Scientist: The target is the thiol:disulfide interchange protein DsbD N-terminal domain-containing protein from Deinococcus.

Target sequence: MIPALLLAATLGGAPSVPALTVSVRPPPGVGFNVRGPSLITVQAGTYRREFPLTGVPDPTYPDAFRAVRPLSVRLPARVRGPVTLHAHLFLCDRVSGVCTVQEHTRRVTLKAGTTVPVVLQLPAER

Starting nanobody, numbered sequentially along the chain: QVQLVESGGGLVQAGGSLRLSCAASRRTSRILIMAWFRQAPGKEREFVAKIEVYSGGTTYGDSVKGRFTISRDKGKNTVYLQMDSLKPEDTAVYYCAASKTLSLRGGLEPYDYWGQGTQVTVSS

Here is the predicted structure of the unmutated complex.
């Protein structure tokens, strides 16, 4: 008699890995505006999807997150090769108290079966 | 560049209502604040109301609190000013304005974009 657990295992595939991870690193003194929905848009051909970023609170500066958590992106298998990342970021300069929106674009190439790490290092503003 | 177009102005009797609209161009992704200002002849331009585009937070000038309401339609890039209980003192050209900056330290931000204005006349 074949156990039901063995039958279930033969029907399932391995869990998919994320296609990419996205980390956003602001320059010193800059955080993420808690009032604004910072997000990453992934675009490849007709595929387009928005992924919100999750903020890390700063107890010493409640109007801005000190960081955003790395984003794990899972995409349909048909989305391969070159993709474009559009970042729409709500930033606050902690020294001046001035907040703005910045937009950044990065192109990456997806590989089947692996996770592509992407780091968006934001430039220091002068 | 962002273009702002006001509409909805006109002549209304005291105690009446009007709704102003401000349509923004499709290049509004960096706009953080939209606001209304007004200017009567011989007077300085006066702050009326502002809305933080993404949070929905609103601020009103003292002379209009409780009578005017600013709102936004996310789907249409449009900001509205509902003006109720209008008085002859509300007679002015009303301007829509927008800012790419938000100051956490309070006060009014510098405004990057201005509309042409729409006339509101309140008769006694």
């Amino acid at each position: 008699m074949i156990p039901a657990l063995l039958l279930a295992a033969t029907l399932g595939g391995a869990p998919s890995v994320p296609a990419l991870t996205v980390s956003v690193r602001p320059p010193p003194g800059v955080g993420f505006n808690v009032r604004g929905p910072s997000l990453i848009t992934v675009q490849a051909g007709t595929y387009r999807r928005e992924f919100p970023l999750t903020g890390v609170p700063d107890p010493t500066y409640p109007d801005a997150f000190r960081a955003v958590r790395p984003l794990s992106v899972r995409l349909p298998a048909r989305v391969r090769g070159p993709v474009t990342l559009h970042a729409h970021l709500f930033l606050c300069d902690r020294v001046s108290g001035v907040c703005t929106v910045q937009e950044h674009t990065r192109r990456v190439t997806l590989k089947a079966g692996t996770t592509v790490p992407v780091v968006l290092q934001l430039p220091a503003e002068r | 560049q962002v273009q702002l177009v006001e509409s909805g102005g006109g002549l209304v009797q005291a105690g009446g209502s009007l709704r102003l609209s401000c349509a923004a161009s499709r290049r509004t992704s960096r706009i953080l604040i939209m606001a209304w200002f007004r200017q009567a002849p011989g007077k300085e331009r006066e702050f009326v109301a502002k809305i933080e585009v993404y949070s929905g937070g609103t601020t009103y000038g003292d002379s209009v609190k409780g009578r005017f309401t600013i709102s936004r339609d996310k789907g249409k890039n449009t900001v509205y000013l509902q003006m109720d209980s209008l008085k002859p003192e509300d007679t002015a050209v009303y301007y829509c304005a927008a800012s790419k900056t938000l100051s956490l330290r309070g006060g009014l931000e510098p405004y990057d974009y201005w509309g042409q204005g729409t006339q509101v006349t309140v008769s006694s």

Colleague: Every structure and binding effect discussed here is a computational prediction rather than a measurement.

Scientist: Would K100E, in CDR3, leave the binder binding the target any differently from the starting sequence?

Colleague: No, essentially no differently in the prediction. Lysine and glutamate both only graze the target's C99 and T100, which may be why reversing the charge matters so little. The parent sequence stays.

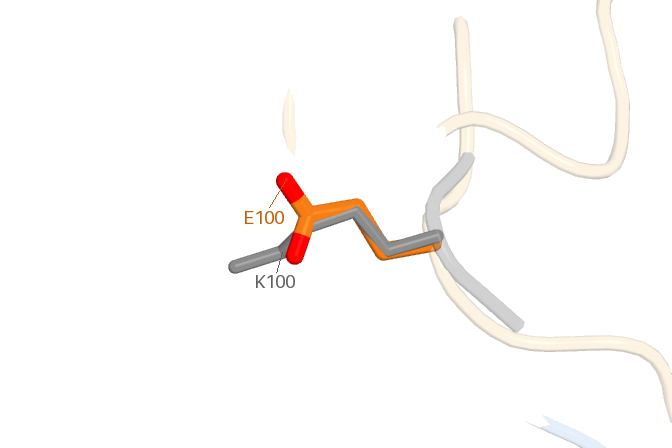
K100E, with no target residue near enough to draw; close-ups show the old side chain in gray, the new one in orange and target residues in blue. Only one of the repeated predictions is pictured each time, with dashes for its possible hydrogen bonds; a bond that most other predictions lack is treated as absent in the text.

Scientist: Does the S103T mutant, also in CDR3, gain or lose affinity?

Colleague: Neither; predicted affinity is conserved. Threonine adds a methyl group but, like serine, only brushes the target's G97. We keep the serine.

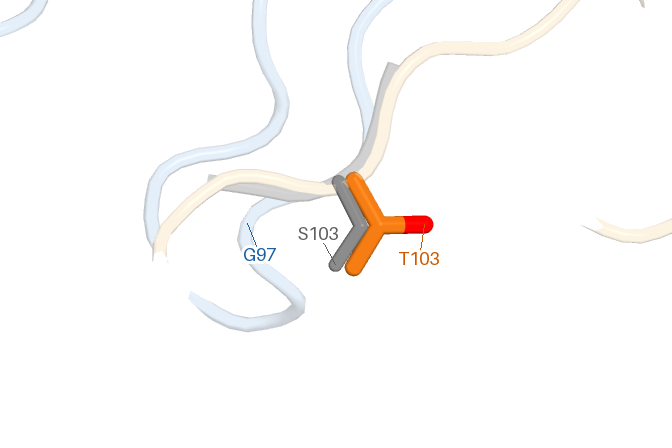
S103T beside the target's G97.

Scientist: Is binding impaired by L32N in CDR1?

Colleague: Yes, the modelled binding is impaired. Leucine rests against the target's F90, T100 and V101, whereas asparagine only skims C99, T100 and V101. A polar amide is probably a poor match for this largely hydrophobic strand surface, so leucine stays.

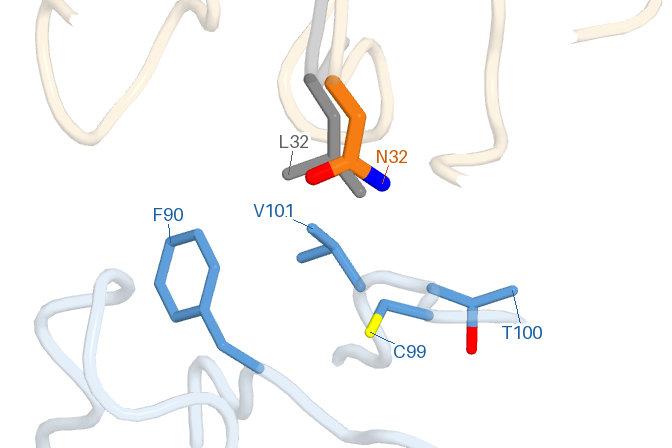
L32N with the target's F90, C99, T100 and V101.

Scientist: Briefly, what does S103P/R105G in CDR3 do to binding?

Colleague: It's predicted to impair it severely, and the mutant can't be placed reliably on the target. In the parent sequence, S103 makes little contact, but R105 lies against the target's S96 and hydrogen-bonds to the backbone of V95 and S96. Glycine removes that side chain, while proline constrains the loop. Either could be responsible, and neither is kept.

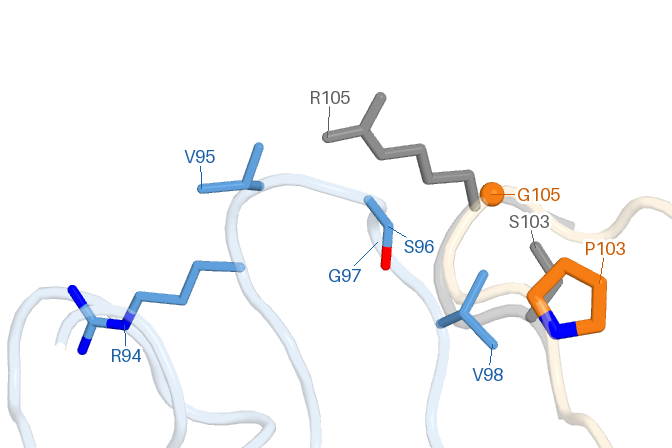
S103P/R105G with the target's R94 through V98.

Scientist: How would binding shift if the binder took on Y54G in CDR2?

Colleague: It's expected to weaken greatly, with no dependable binding geometry left. The tyrosine sits against the target's P37 and F90, and both proline and phenylalanine make good partners for an aromatic ring. Glycine offers nothing to cover them, so we keep tyrosine.

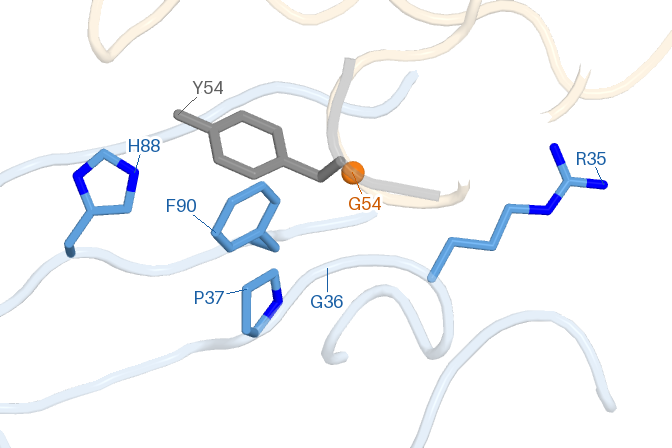
Y54G laid onto the parent's pose, with the target's R35, G36, P37, H88 and F90.

Scientist: Would S29Y in CDR1 make the binder bind any differently?

Colleague: Yes, more strongly, by prediction. The serine has a backbone hydrogen bond to the target's H88 and another hydrogen bond to its E103. Tyrosine trades these for contact with the target's L39, H88 and F90, plus a hydrogen bond to E50. A ring with a polar tip seems to suit this mixed strand surface, even though the binder's T101 loses its hold on the target's V98. This becomes the parent sequence.

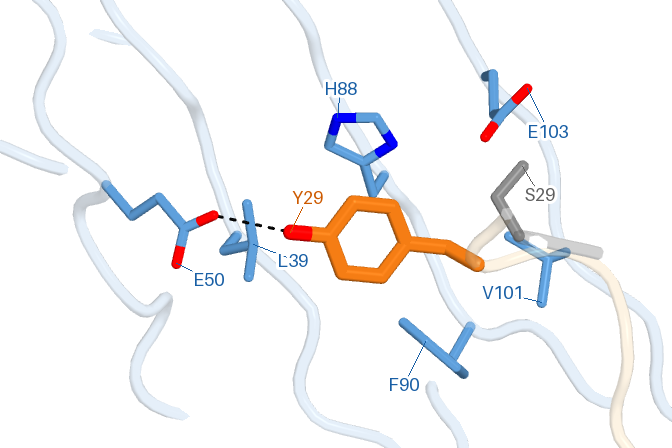
S29Y with the target's L39, E50, H88, F90, V101 and E103.

Scientist: Does Y29N/R105K gain or lose affinity against that parent?

Colleague: It loses predicted affinity. Asparagine keeps contact with the target's H88 but gives up L39, F90 and the bond to E50. Lysine still meets the target's S96 but lacks arginine's hydrogen bonds to the backbone. The binder's T101 and L104 pick up the target's V98 and Y61 respectively, apparently without compensating. The two replacements can't be judged separately, and both are dropped.

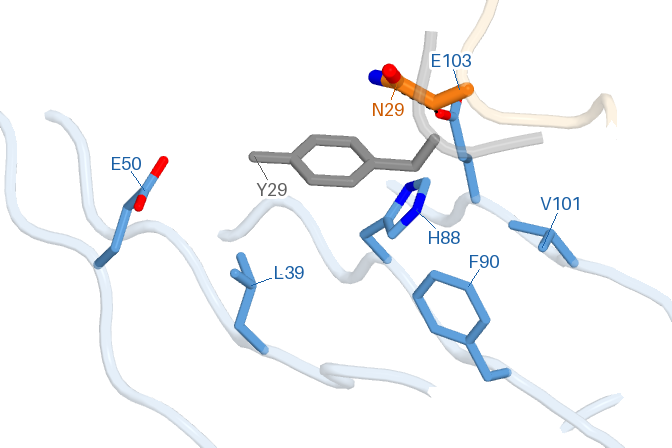
Y29N with the target's L39, E50, H88, F90, V101 and E103.

Scientist: Is binding impaired by Y54R?

Colleague: Yes, heavily in the prediction, which finds no convincing way to dock it. Arginine is large, but it puts a flexible, charged chain where the ring meets the target's P37 and F90, and near the target's positive R35. Size alone seems insufficient, and tyrosine stays.

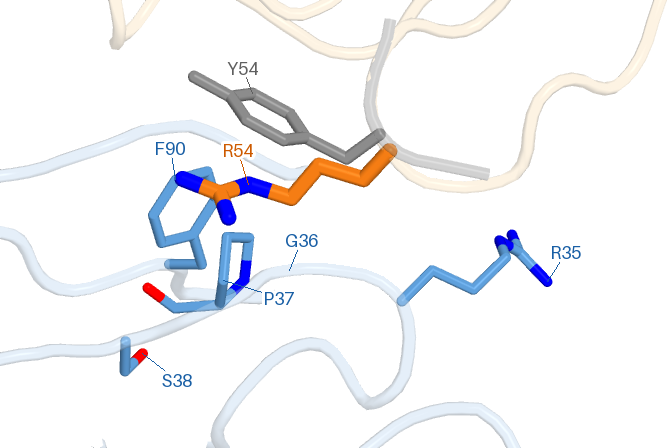
Y54R laid onto the parent's pose, with the target's R35, G36, P37, S38 and F90.

Scientist: And the effect of L102G/S103R in CDR3?

Colleague: A large predicted loss, with the binder's position left uncertain. In the parent sequence, L102 forms a backbone-to-backbone hydrogen bond with the target's C99, while S103 just grazes the target's G97. Glycine could loosen that backbone pairing, or arginine could fit poorly beside it. The pair doesn't tell us which, and the parent sequence stands.

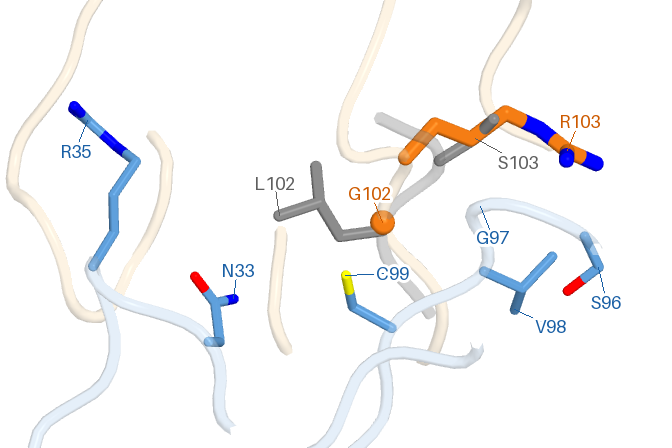
L102G/S103R with the target's N33, R35 and S96 through C99.

Scientist: How would binding shift with K100E/S103D?

Colleague: It's predicted to strengthen, though the contacts don't really explain why. E100 remains marginal to the target's C99 and T100, and D103 only brushes the target's S96 and G97. The binder's R105 gains contact with G97, while its R30 loses the target's V101. K100E alone was neutral in the starting sequence, but S103D isn't tested alone, so the credit stays with the pair. Both enter the parent sequence.

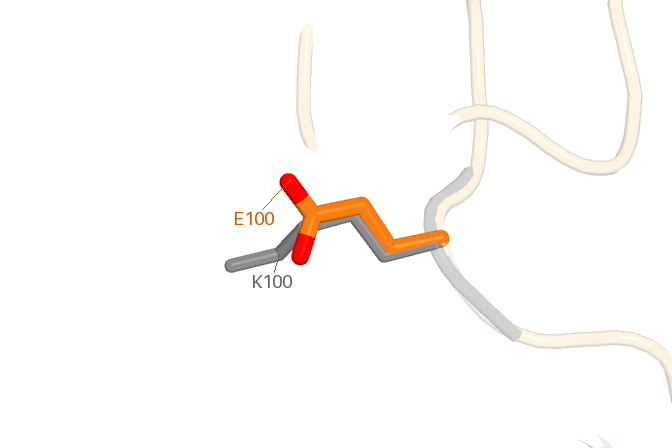
K100E, with no target residue near enough to draw.

Scientist: Would E52W in CDR2 change how the binder binds?

Colleague: Yes, it's modelled to bind more weakly. E52 forms a salt bridge with the target's R35 in the starting design, although it only grazes R35 in this parent. Tryptophan finds no stable contact, and the binder's Y29 and R105 lose the target's L39 and G97 respectively. Removing a negative charge near R35 may contribute, as may the added bulk. Glutamate stays.

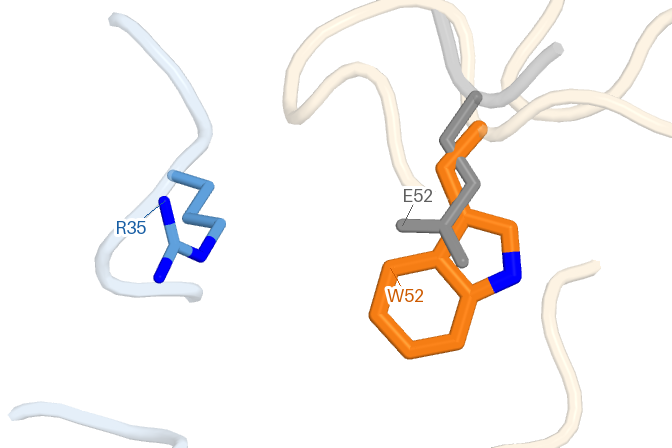
E52W with the target's R35.

Scientist: Does L104F in CDR3 gain or lose affinity?

Colleague: It loses a great deal of predicted affinity. Leucine nestles against the target's D63, G97 and C99, with a backbone-to-backbone hydrogen bond to G97. Phenylalanine keeps that bond and meets D63, C92 and C99, but the binder's R105 loses its bond to the target's V95 backbone. The rigid ring may disturb the loop's fit, though such modest changes don't fully explain so large a drop. We keep leucine.

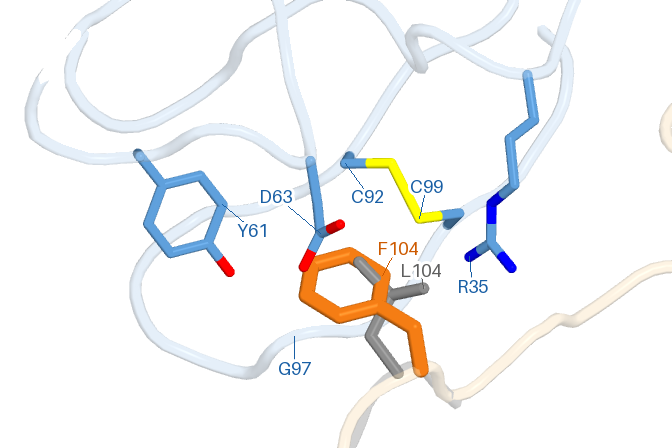
L104F with the target's R35, Y61, D63, C92, G97 and C99.

Scientist: Is binding impaired by D103Y?

Colleague: Not at all; it's predicted to be enhanced. Aspartate only skims the target's S96 and G97, whereas tyrosine lies against its V98, plausibly covering that hydrophobic side chain. The binder's L104 also gains the target's Y61. In exchange, the binder's L32 loses contact with C99, and its R105 stops resting on S96 and G97. This mutant is now the parent sequence.

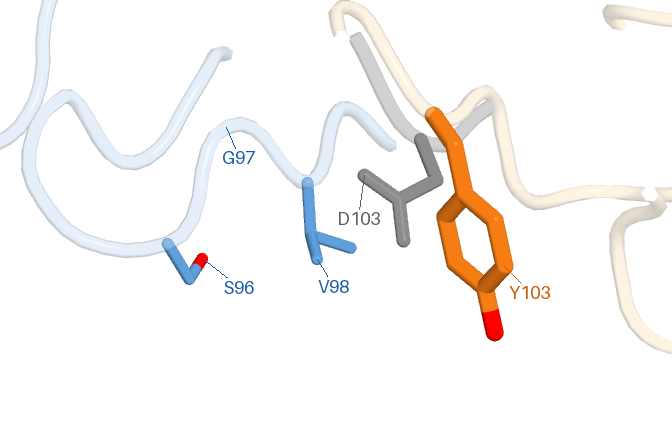
D103Y with the target's S96, G97 and V98.

Scientist: Briefly, E52V and binding?

Colleague: It impairs it, in the prediction. In this parent E52 makes the salt bridge with the target's R35, and valine has no lasting target contact. The binder's S55 also loses R35, while its Y54 gains a hydrogen bond to the target's N33 and contact with R35 and G36. With both a small and a large uncharged residue faring worse, the charge probably matters. E52 stays.

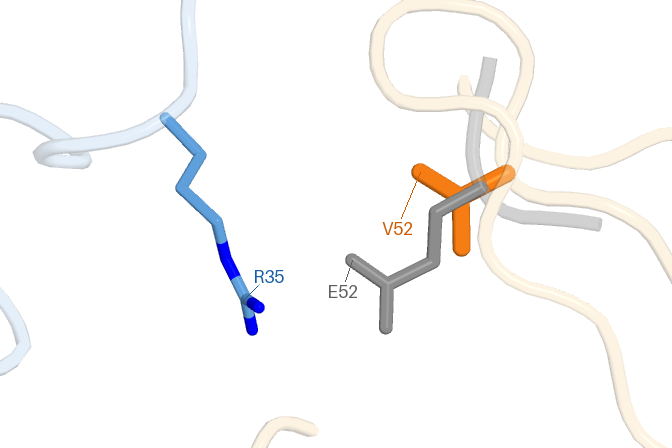
E52V with the target's R35.

Scientist: How would binding shift with T101G in CDR3?

Colleague: It would likely weaken, according to the prediction. Threonine touches the target's V98, C99 and T100 only lightly, and glycine still grazes the last two. But the binder's L104 loses the target's Y61, so threonine may help by holding the loop in shape. It stays.

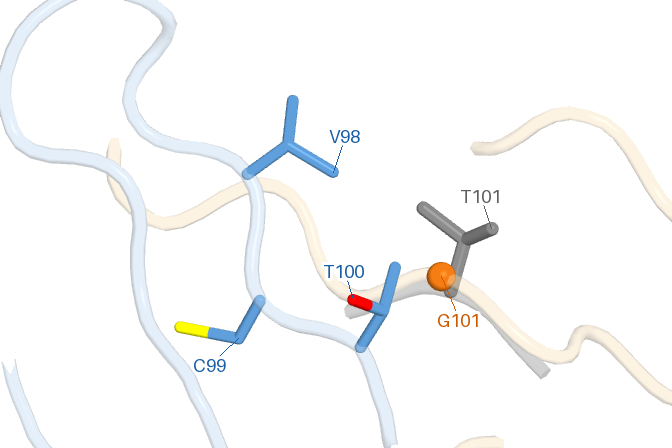
T101G with the target's V98, C99 and T100.

Scientist: Would Y54I leave binding any different?

Colleague: Yes, weaker in the model. Isoleucine keeps the target's F90 and meets R35 and G36, but loses P37. The drop is smaller than glycine or arginine gave in earlier parents, suggesting that hydrophobic bulk does part of the ring's job. Tyrosine is retained.

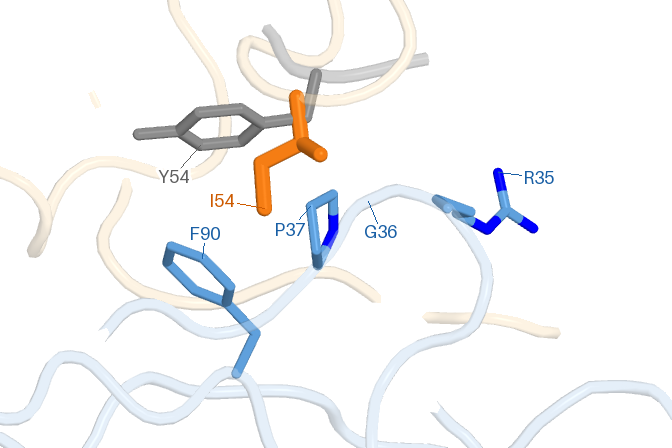
Y54I with the target's R35, G36, P37 and F90.

Scientist: Does Y54I/Y103L gain or lose affinity?

Colleague: It loses predicted affinity by a large margin. I54 again trades the target's P37 for R35 and G36. L103 still meets the target's V98, but the binder's L104 loses the target's Y61 and D63. Since Y54I alone costs less, Y103L appears to add to the loss in this background, perhaps by seating CDR3 less well. Neither is kept.

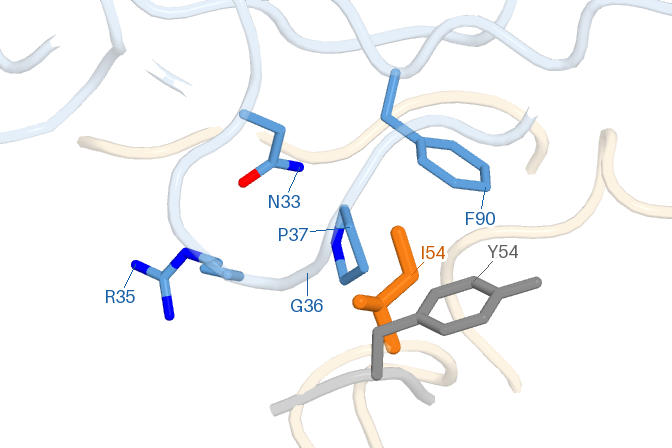
Y54I in the double mutant, with the target's N33, R35, G36, P37 and F90.

Scientist: Which design comes out best overall?

Colleague: The one carrying S29Y/K100E/S103Y relative to the start. It's predicted to bind far better than the starting nanobody, with a confidently modelled interface.

Its sequence is: QVQLVESGGGLVQAGGSLRLSCAASRRTYRILIMAWFRQAPGKEREFVAKIEVYSGGTTYGDSVKGRFTISRDKGKNTVYLQMDSLKPEDTAVYYCAASETLYLRGGLEPYDYWGQGTQVTVSS

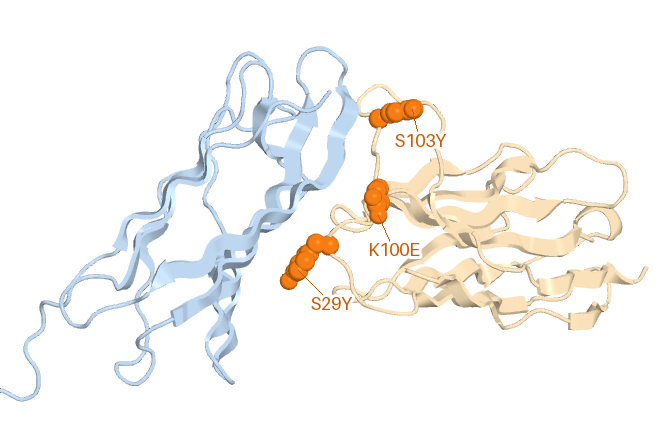
The final complex, with the target in pale blue, the binder in pale orange and side chains that differ from the start as orange spheres.

Scientist: So what does this target want from a binder?

Colleague: The predictions favor surrounding the target's F90 with aromatic and hydrophobic side chains. On the binder, that means a tyrosine at 29 that also covers L39 and H88 and bonds to E50, a leucine at 32 reaching T100 and V101, and a tyrosine at 54 reaching P37. They also favor glutamate at binder position 52, opposite the target's R35.

In CDR3, they favor backbone pairing of L102 and L104 with the target's C99 and G97, with L104's side chain fitted among the target's Y61, D63, C92 and C99. Tyrosine at binder position 103 covers the target's V98, and arginine at 105 bonds to the backbone of V95 and S96, although the evidence for R105 and L102 comes only from double mutants. Binder position 100 tolerates either charge.

The changes to avoid in the binder, on these predictions, are a polar amide at 32, uncharged hydrophobic residues at 52, loss of the ring at 54, phenylalanine at 104 and glycine at 101.